# Tuning a minibinder against Dnd system-associated protein 4

The starting design was a 67-residue minibinder with two helices, set against Dnd system-associated protein 4 from Cyanobacteriota. All structures and binding effects described here were computed, and none was measured in a laboratory.

Target sequence: MAANRIKIAKDKAELVKSLVASKDTTGPFQTYVEVMVFAAALGVRYKKRIPLGETTKREPSPIPQENFVSLGHELIIKLLGINETQDIEIISSREEEYEDKRTQIFEEYANGGLEILQTELRGAVDYSERILLFLIAEKDNKEAIHEEFDLTRFLS

Starting binder: SKKEKLTEKEVKLIFKYAKAFIEAILLEAAAKISGGDEEELKAVRKEIKELEKMMKEFAKEFEELVQ

Computed backbone of the complex, before any changes:
């Protein structure tokens, strides 16, 4: 039985590392888990799901799903599975097939979100600022579609 | 026997909450990035935890049905 580690596309490795806050980066996230969760959410919002192709081995290494659990993100993989398939059985822990499918969905949406970020952050000096501006501008473009969430409260 | 499957209304709520949870992740990120005051970030995280709790209750009940 293969471990269900979350794989990262090799062509996104440098972006993922730069998105984690450190002495040398301006990214807003504390862990690779947070980066992947945000990227997957962004991918879902923009309906961008991209097969991984070649994946990283060490930098970053594939993320054990136990790291998602310990950081309070266990549900996101299951919820993305539900959102994508409209099939609640996708959350089953009993079948390896379901675990594999929801893992693949999460990885591919994360890859899609990372592609959006890679494009949006090209040439940016401050990643956190650019991401915030992107989220605000995206809200304005989609106002008629998604009135339930209002990001403008962070401007006022 | 019990109603072994969730009702159509319950399934629609689960899908709505799944979408809301995903959008709330983006909201949390915006709150963290804006350097928002501690109370705003705490409020957003509390909302996420409440959504998570509801989804965990639905998921647990559903996992019992599919096992």
């Amino acid at each position: 039985m293969a471990a269900n580690r979350i794989k990262i596309a090799k062509d996104k490795a440098e972006l993922v590392k730069s998105l984690v806050a450190s002495k040398d980066t301006t990214g807003p996230f504390q862990t690779y888990v947070e980066v992947m969760v945000f990227a997957a959410a962004l991918g879902v919002r923009y309906k961008k799901r991209i097969p991984l192709g070649e994946t990283t081995k060490r930098e970053p290494s594939p993320i054990p799903q136990e790291n998602f659990v310990s950081l309070g993100h266990e549900l996101i993989i299951k919820l993305l599975g539900i959102n994508e398939t409209q099939d609640i059985e996708i959350i089953s822990s009993r079948e390896e097939e379901y675990e594999d499918k929801r893992t693949q969905i999460f990885e591919e949406y994360a890859n899609g979100g990372l592609e959006i970020l890679q494009t949006e952050l090209r040439g940016a000096v401050d990643y956190s600022e650019r991401i915030l501006l992107f989220l605000i501008a995206e809200k304005d473009n989609k106002e008629a579609i998604h009135e339930e969430f209002d990001l403008t409260r962070f401007l006022s | 026997s019990k109603k072994e499957k969730l009702t159509e209304k319950e399934v629609k709520l689960i899908f709505k909450y799944a979408k809301a949870f995903i959008e709330a992740i983006l909201l949390e990120a915006a709150a963290k990035i804006s350097g928002g005051d501690e109370e705003e970030l705490k409020a957003v995280r509390k909302e996420i935890k409440e959504l998570e709790k509801m989804m965990k209750e639905f998921a647990k009940e559903f996992e019992e049905l599919v096992q």

The binder's first helix lay along a largely hydrophobic stretch of the target, from I88 past L79 and F38 to L132. The second helix reached the target's L75, K78 and the region around I91. Each variant was built on the best design so far, called the working design, and compared with it.

## K19→I/L27→W

Binder K19 only grazed the target's N83, while L27 rested against its F149. The variant was predicted to bind more weakly and was dropped. It could not be placed reliably on the target, leaving the cause unclear.

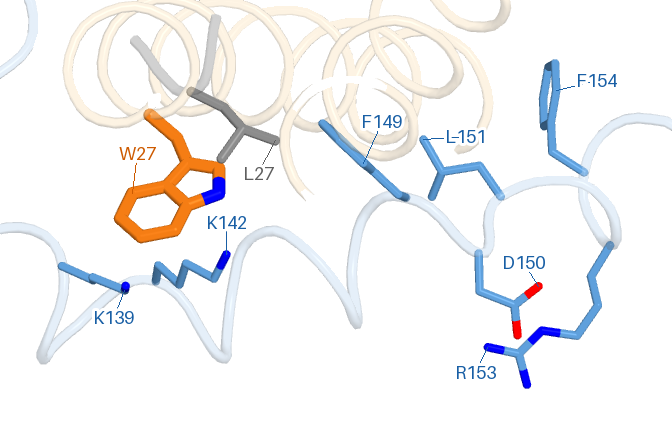
L27→W near target F149, L151 and F154, with the old side chain gray, the new one orange and target residues blue. Dashes in these pictures mark polar contacts in a single prediction; the text goes by what most predictions agree on, which may be fewer bonds.

## I33→L

Binder I33 touched the target's P28, S128, I131 and L132. Predicted affinity rose with leucine, and the mutation was kept. L33 held all those partners except P28. Leucine branches farther from the backbone, which may have suited both the helix and this patch.

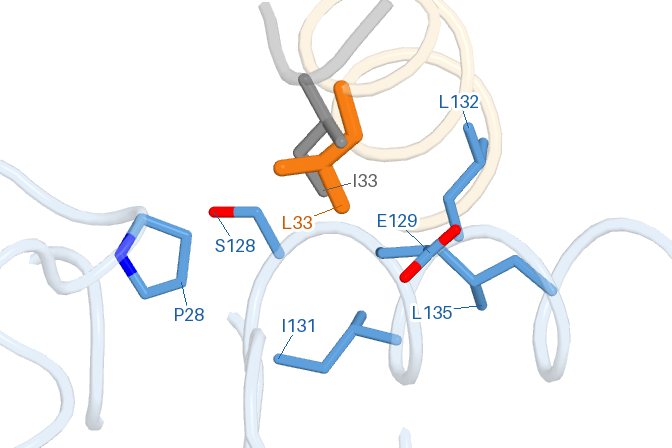
I33→L with target P28, S128, I131 and L132.

## A29→L

The methyl group of binder A29 sat against the target's F38. Leucine was predicted to weaken binding sharply and was rejected. No dependable binding arrangement emerged, perhaps because there was too little room for so large a side chain.

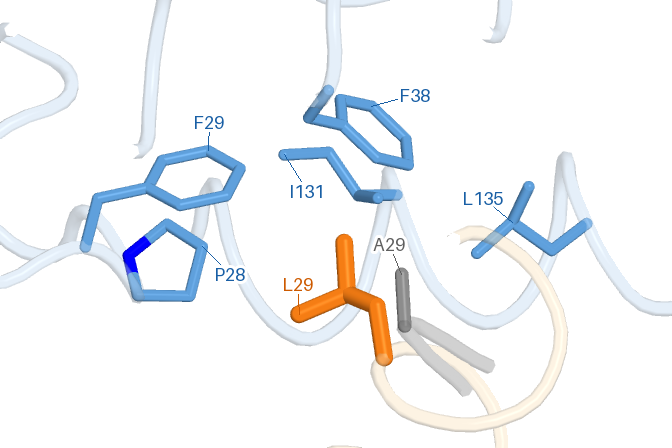
A29→L with target F29, F38, I131 and L135.

## A29→T

Threonine next replaced the same alanine beside target F38. This variant was predicted to bind more tightly and became the working design. T29 touched the target's F29 and L135 as well as F38, suggesting a space that accepted a compact branch but not leucine's longer reach.

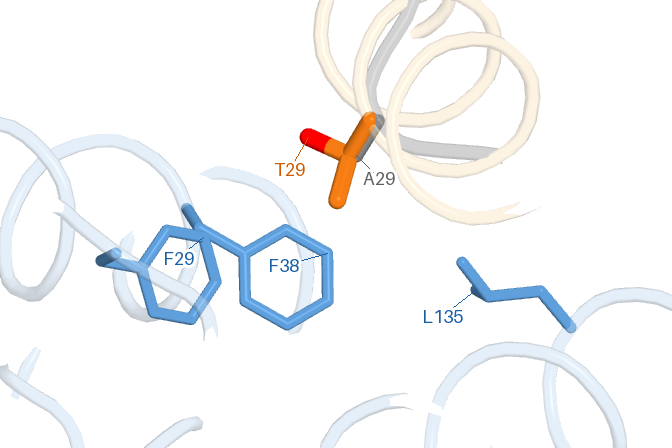
A29→T with target F29, F38 and L135.

## E23→Q/I25→F

Binder E23 formed a salt bridge with the target's R45, and I25 touched its V37, A41 and I76. Predicted affinity fell steeply, so neither mutation stayed. The model found no convincing complex. Loss of the charge, crowding by the ring, or both could have been responsible.

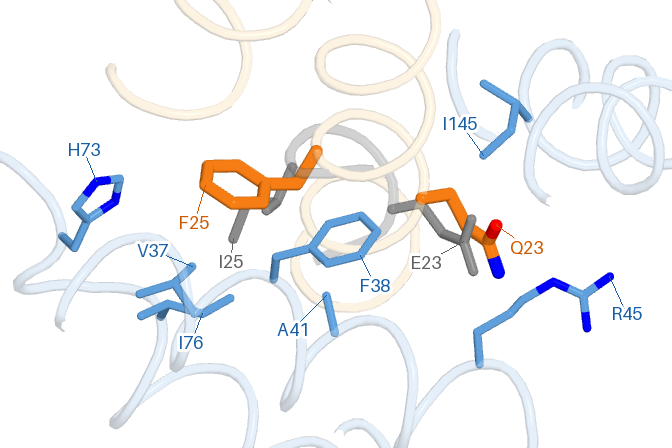
E23→Q/I25→F with target V37, A41, R45 and I76.

## E23→L/F62→H

This pair replaced binder E23, the partner of target R45, and F62, which lay against target I88 and I91. The variant was predicted to bind far more weakly and was discarded. Its position on the target was uncertain. Both variants lacking E23 fared badly, hinting that the salt bridge mattered, though histidine also made position 62 more polar.

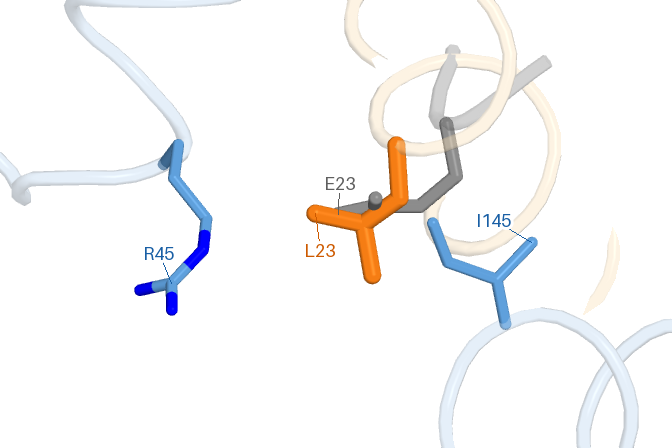
E23→L with target R45 and I145.

## F21→Y/A59→Q

Binder F21 touched the target's I76 and L79, whereas A59 had no lasting partner. Together the mutations were predicted to strengthen binding, and both were carried forward. Y21 preserved the ring's contacts, while Q59 hydrogen-bonded to target K78 and touched I91. Glutamine's reach offered a plausible explanation, although neither mutation was tested alone.

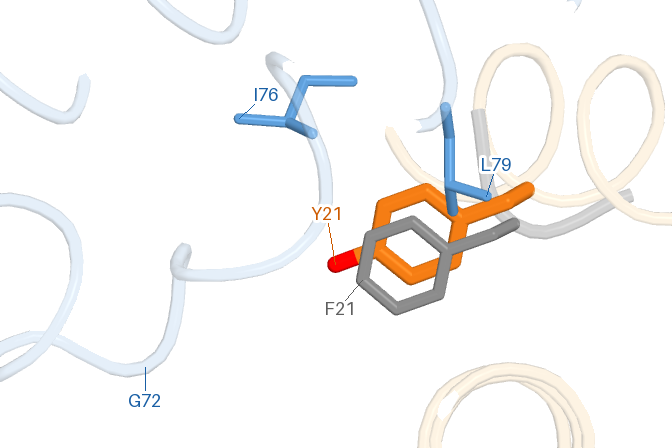
F21→Y with target G72, I76 and L79.

## Y21→V/Q59→D

Binder Y21 lay against target I76 and L79, and Q59 engaged K78 and I91. Replacing both caused a large fall in predicted affinity, and the working design stood. V21 reached only L79, and D59 made no consistent contact. Both were probably too short, even though aspartate's charge could in principle complement K78.

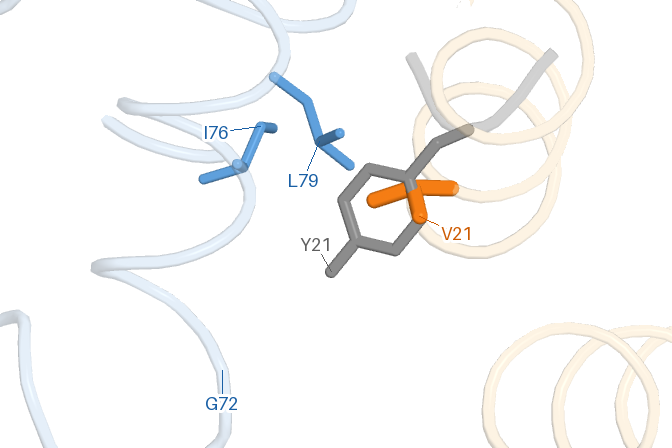
Y21→V with target G72, I76 and L79.

## F15→H

The ring of binder F15 met the target's I82 and Q86. Histidine was predicted to weaken binding and was not kept. H15 hydrogen-bonded to target N83, but the binder shifted, and its I22 lost touch with target L80 and N83. The new bond apparently did not repay the lost hydrophobic packing.

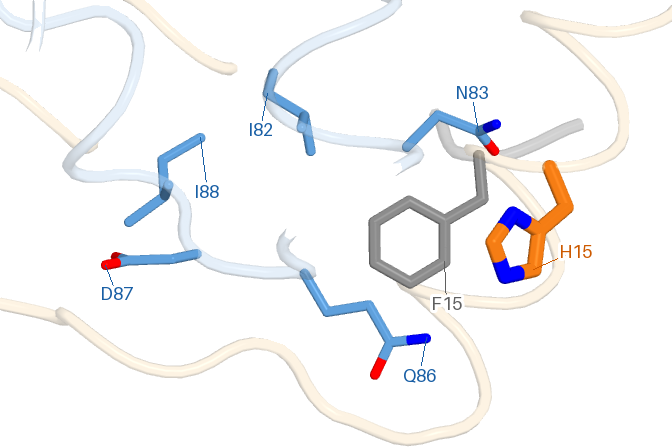
F15→H with target I82, N83 and Q86.

## L27→E

By this stage binder L27 had no persistent contact with the target. Glutamate raised predicted affinity and joined the working design. E27 had no regular partner either, so contacts did not explain the gain. Attraction to nearby positive charges on the target was one possibility.

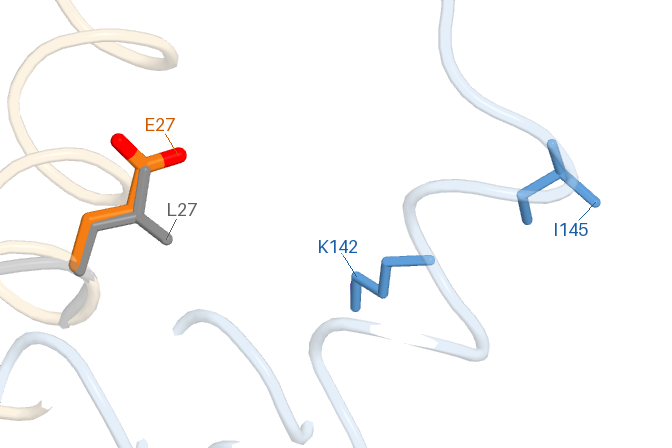
L27→E with target K142 and I145.

## L26→M/K32→N

Binder L26 nestled among the target's F38, A41, L42 and R45, while K32 formed a salt bridge with its E34. The variant was predicted to bind much more weakly and was set aside. M26 retained only R45, and N32 lost the bridge. Leucine's branched shape may have filled this pocket better, but the two losses could not be separated.

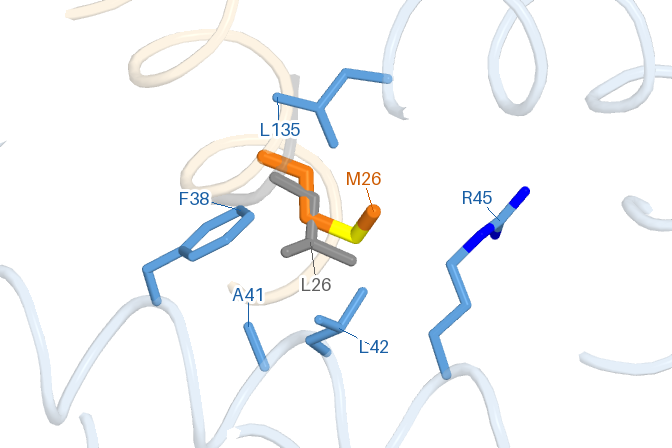
L26→M with target F38, A41, L42 and R45.

## K16→R/F58→M

Binder K16 made no sustained target contact, whereas F58 leaned on target I88 and I91. Predicted affinity fell, and both mutations were dropped. Neither new side chain engaged the target, and binder Q59 lost its hydrogen bond to target K78. Removing the ring seemed the likelier cause, as it may have steadied the second helix against the target.

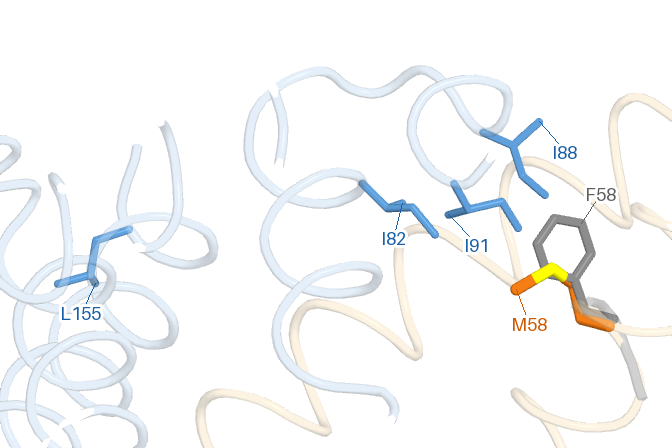
F58→M with target I82, I88 and I91.

## L26→K/F62→M

Binder L26 filled the pocket beside target F38, and F62 touched target I88, E89 and I91. The pair was predicted to weaken binding greatly and was rejected. The binder shifted, with K26 forming a salt bridge to target E138 but lying near the like-charged R45. M62 kept only I88. Charge repulsion and poorer packing may both have contributed.

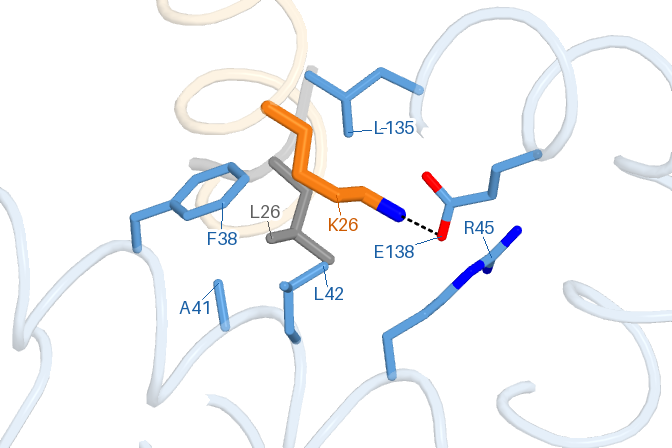
L26→K with target F38, L42, R45 and E138.

## M55→L

Binder M55 rested on the target's L79. With leucine the design was predicted to bind more weakly, so methionine stayed. L55 still touched L79, while contacts with target I82 and I88 were reshuffled elsewhere. These changes gave no clear explanation, though methionine's flexibility may have allowed a better fit.

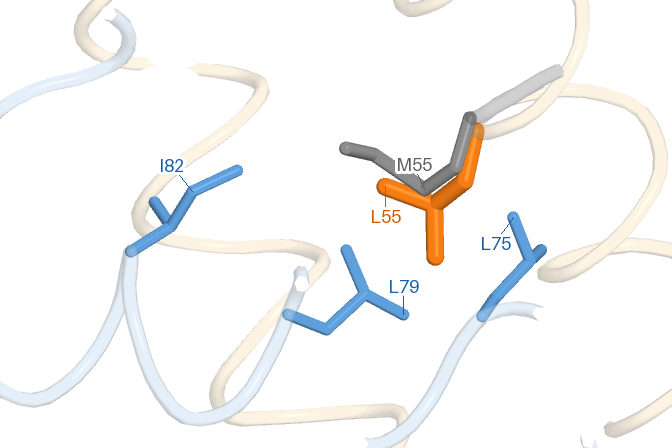
M55→L with target L75, L79 and I82.

## Y21→V/L51→Y

Binder Y21 spanned target I76 and L79, while L51 had no stable target partner. Predicted affinity dropped markedly, and the variant was abandoned. V21 again lost I76, and Y51 added no contact, although binder M55 gained some. The repeated decline with valine pointed toward a need for a ring at position 21, without isolating it.

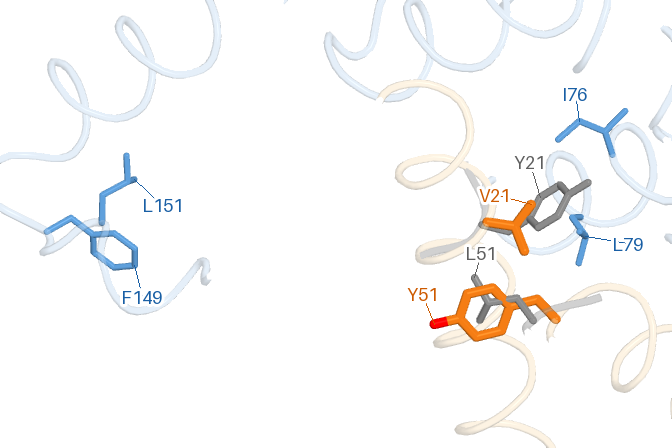
Y21→V/L51→Y with target I76, L79, F149 and L151.

## L6→F/I25→Q

Binder L6, in a loop, touched target I88, and I25 touched target V37, A41 and I76. The variant was predicted to bind more tightly and became the working design. F6 stayed on I88, while Q25 kept only V37. Binder Y21 gained target L75 and F58 gained I82, though the bridge from binder K32 to target E34 disappeared. Neighboring rings may have settled more snugly, but neither mutation could be credited alone.

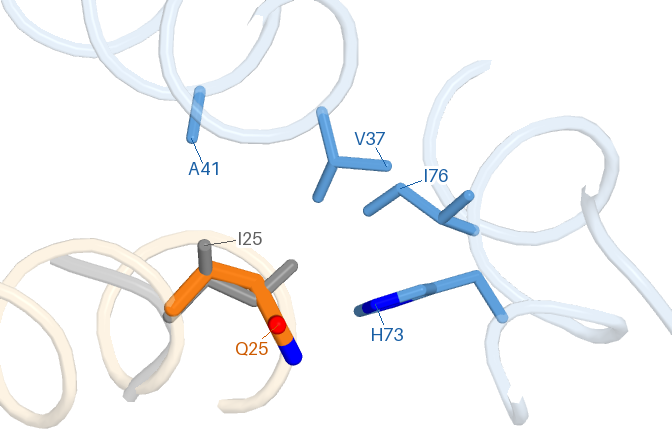
I25→Q with target V37, A41, H73 and I76.

## A30→M

Binder A30 touched the target's L135. Methionine left predicted affinity essentially unchanged, so alanine remained. M30 also touched L135. Binder E27 gained a salt bridge to target R45 while S34 lost target L132, changes that may have offset each other.

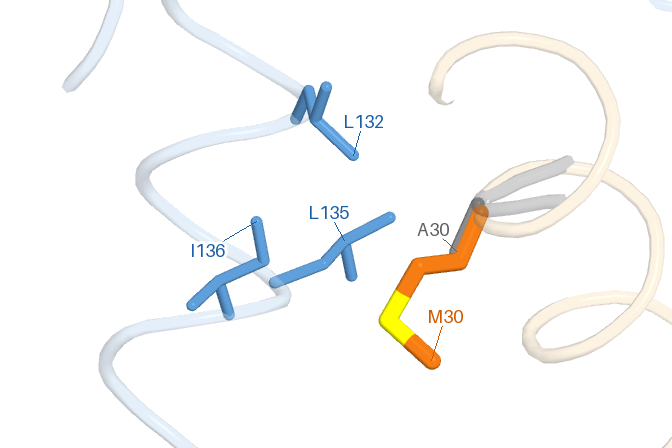
A30→M with target L132, L135 and I136.

## The final design

The best design overall carried L6→F/F21→Y/I25→Q/L27→E/A29→T/I33→L/A59→Q. It was predicted to bind far more tightly than the starting design, and its interface was modelled with confidence.

Final binder: SKKEKFTEKEVKLIFKYAKAYIEAQLEETAAKLSGGDEEELKAVRKEIKELEKMMKEFQKEFEELVQ

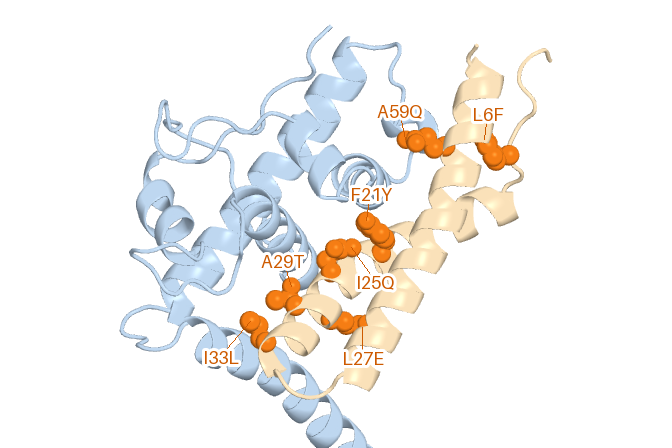
The final complex, with the target pale blue, the binder pale orange and side chains that differ from the start as orange spheres.

## What this target wants from a binder

The predictions favored broad hydrophobic coverage along the first helix: F15 against target I82, an aromatic residue at 21 over I76 and L79, and L26 in the pocket by F38 and L42. Binder I22 added packing but was never varied. Toward the helix's end, compact threonine suited position 29 and leucine suited 33. On the second helix, the predictions favored M55 against target L79, and phenylalanines at 58 and 62 against I88 and I91.

The favored polar residues were glutamate at 23 facing target R45, glutamine at 59 reaching target K78, and glutamate at 27. Position 25 tolerated glutamine alongside F6, and extra bulk at 30 brought no predicted gain.

The predictions argued against leucine at 29 or 55 and histidine at 15. On the less certain evidence of paired mutations, they also discouraged removing the charge at 23, replacing L26 with methionine or lysine, and giving up the large rings at 21, 58 and 62.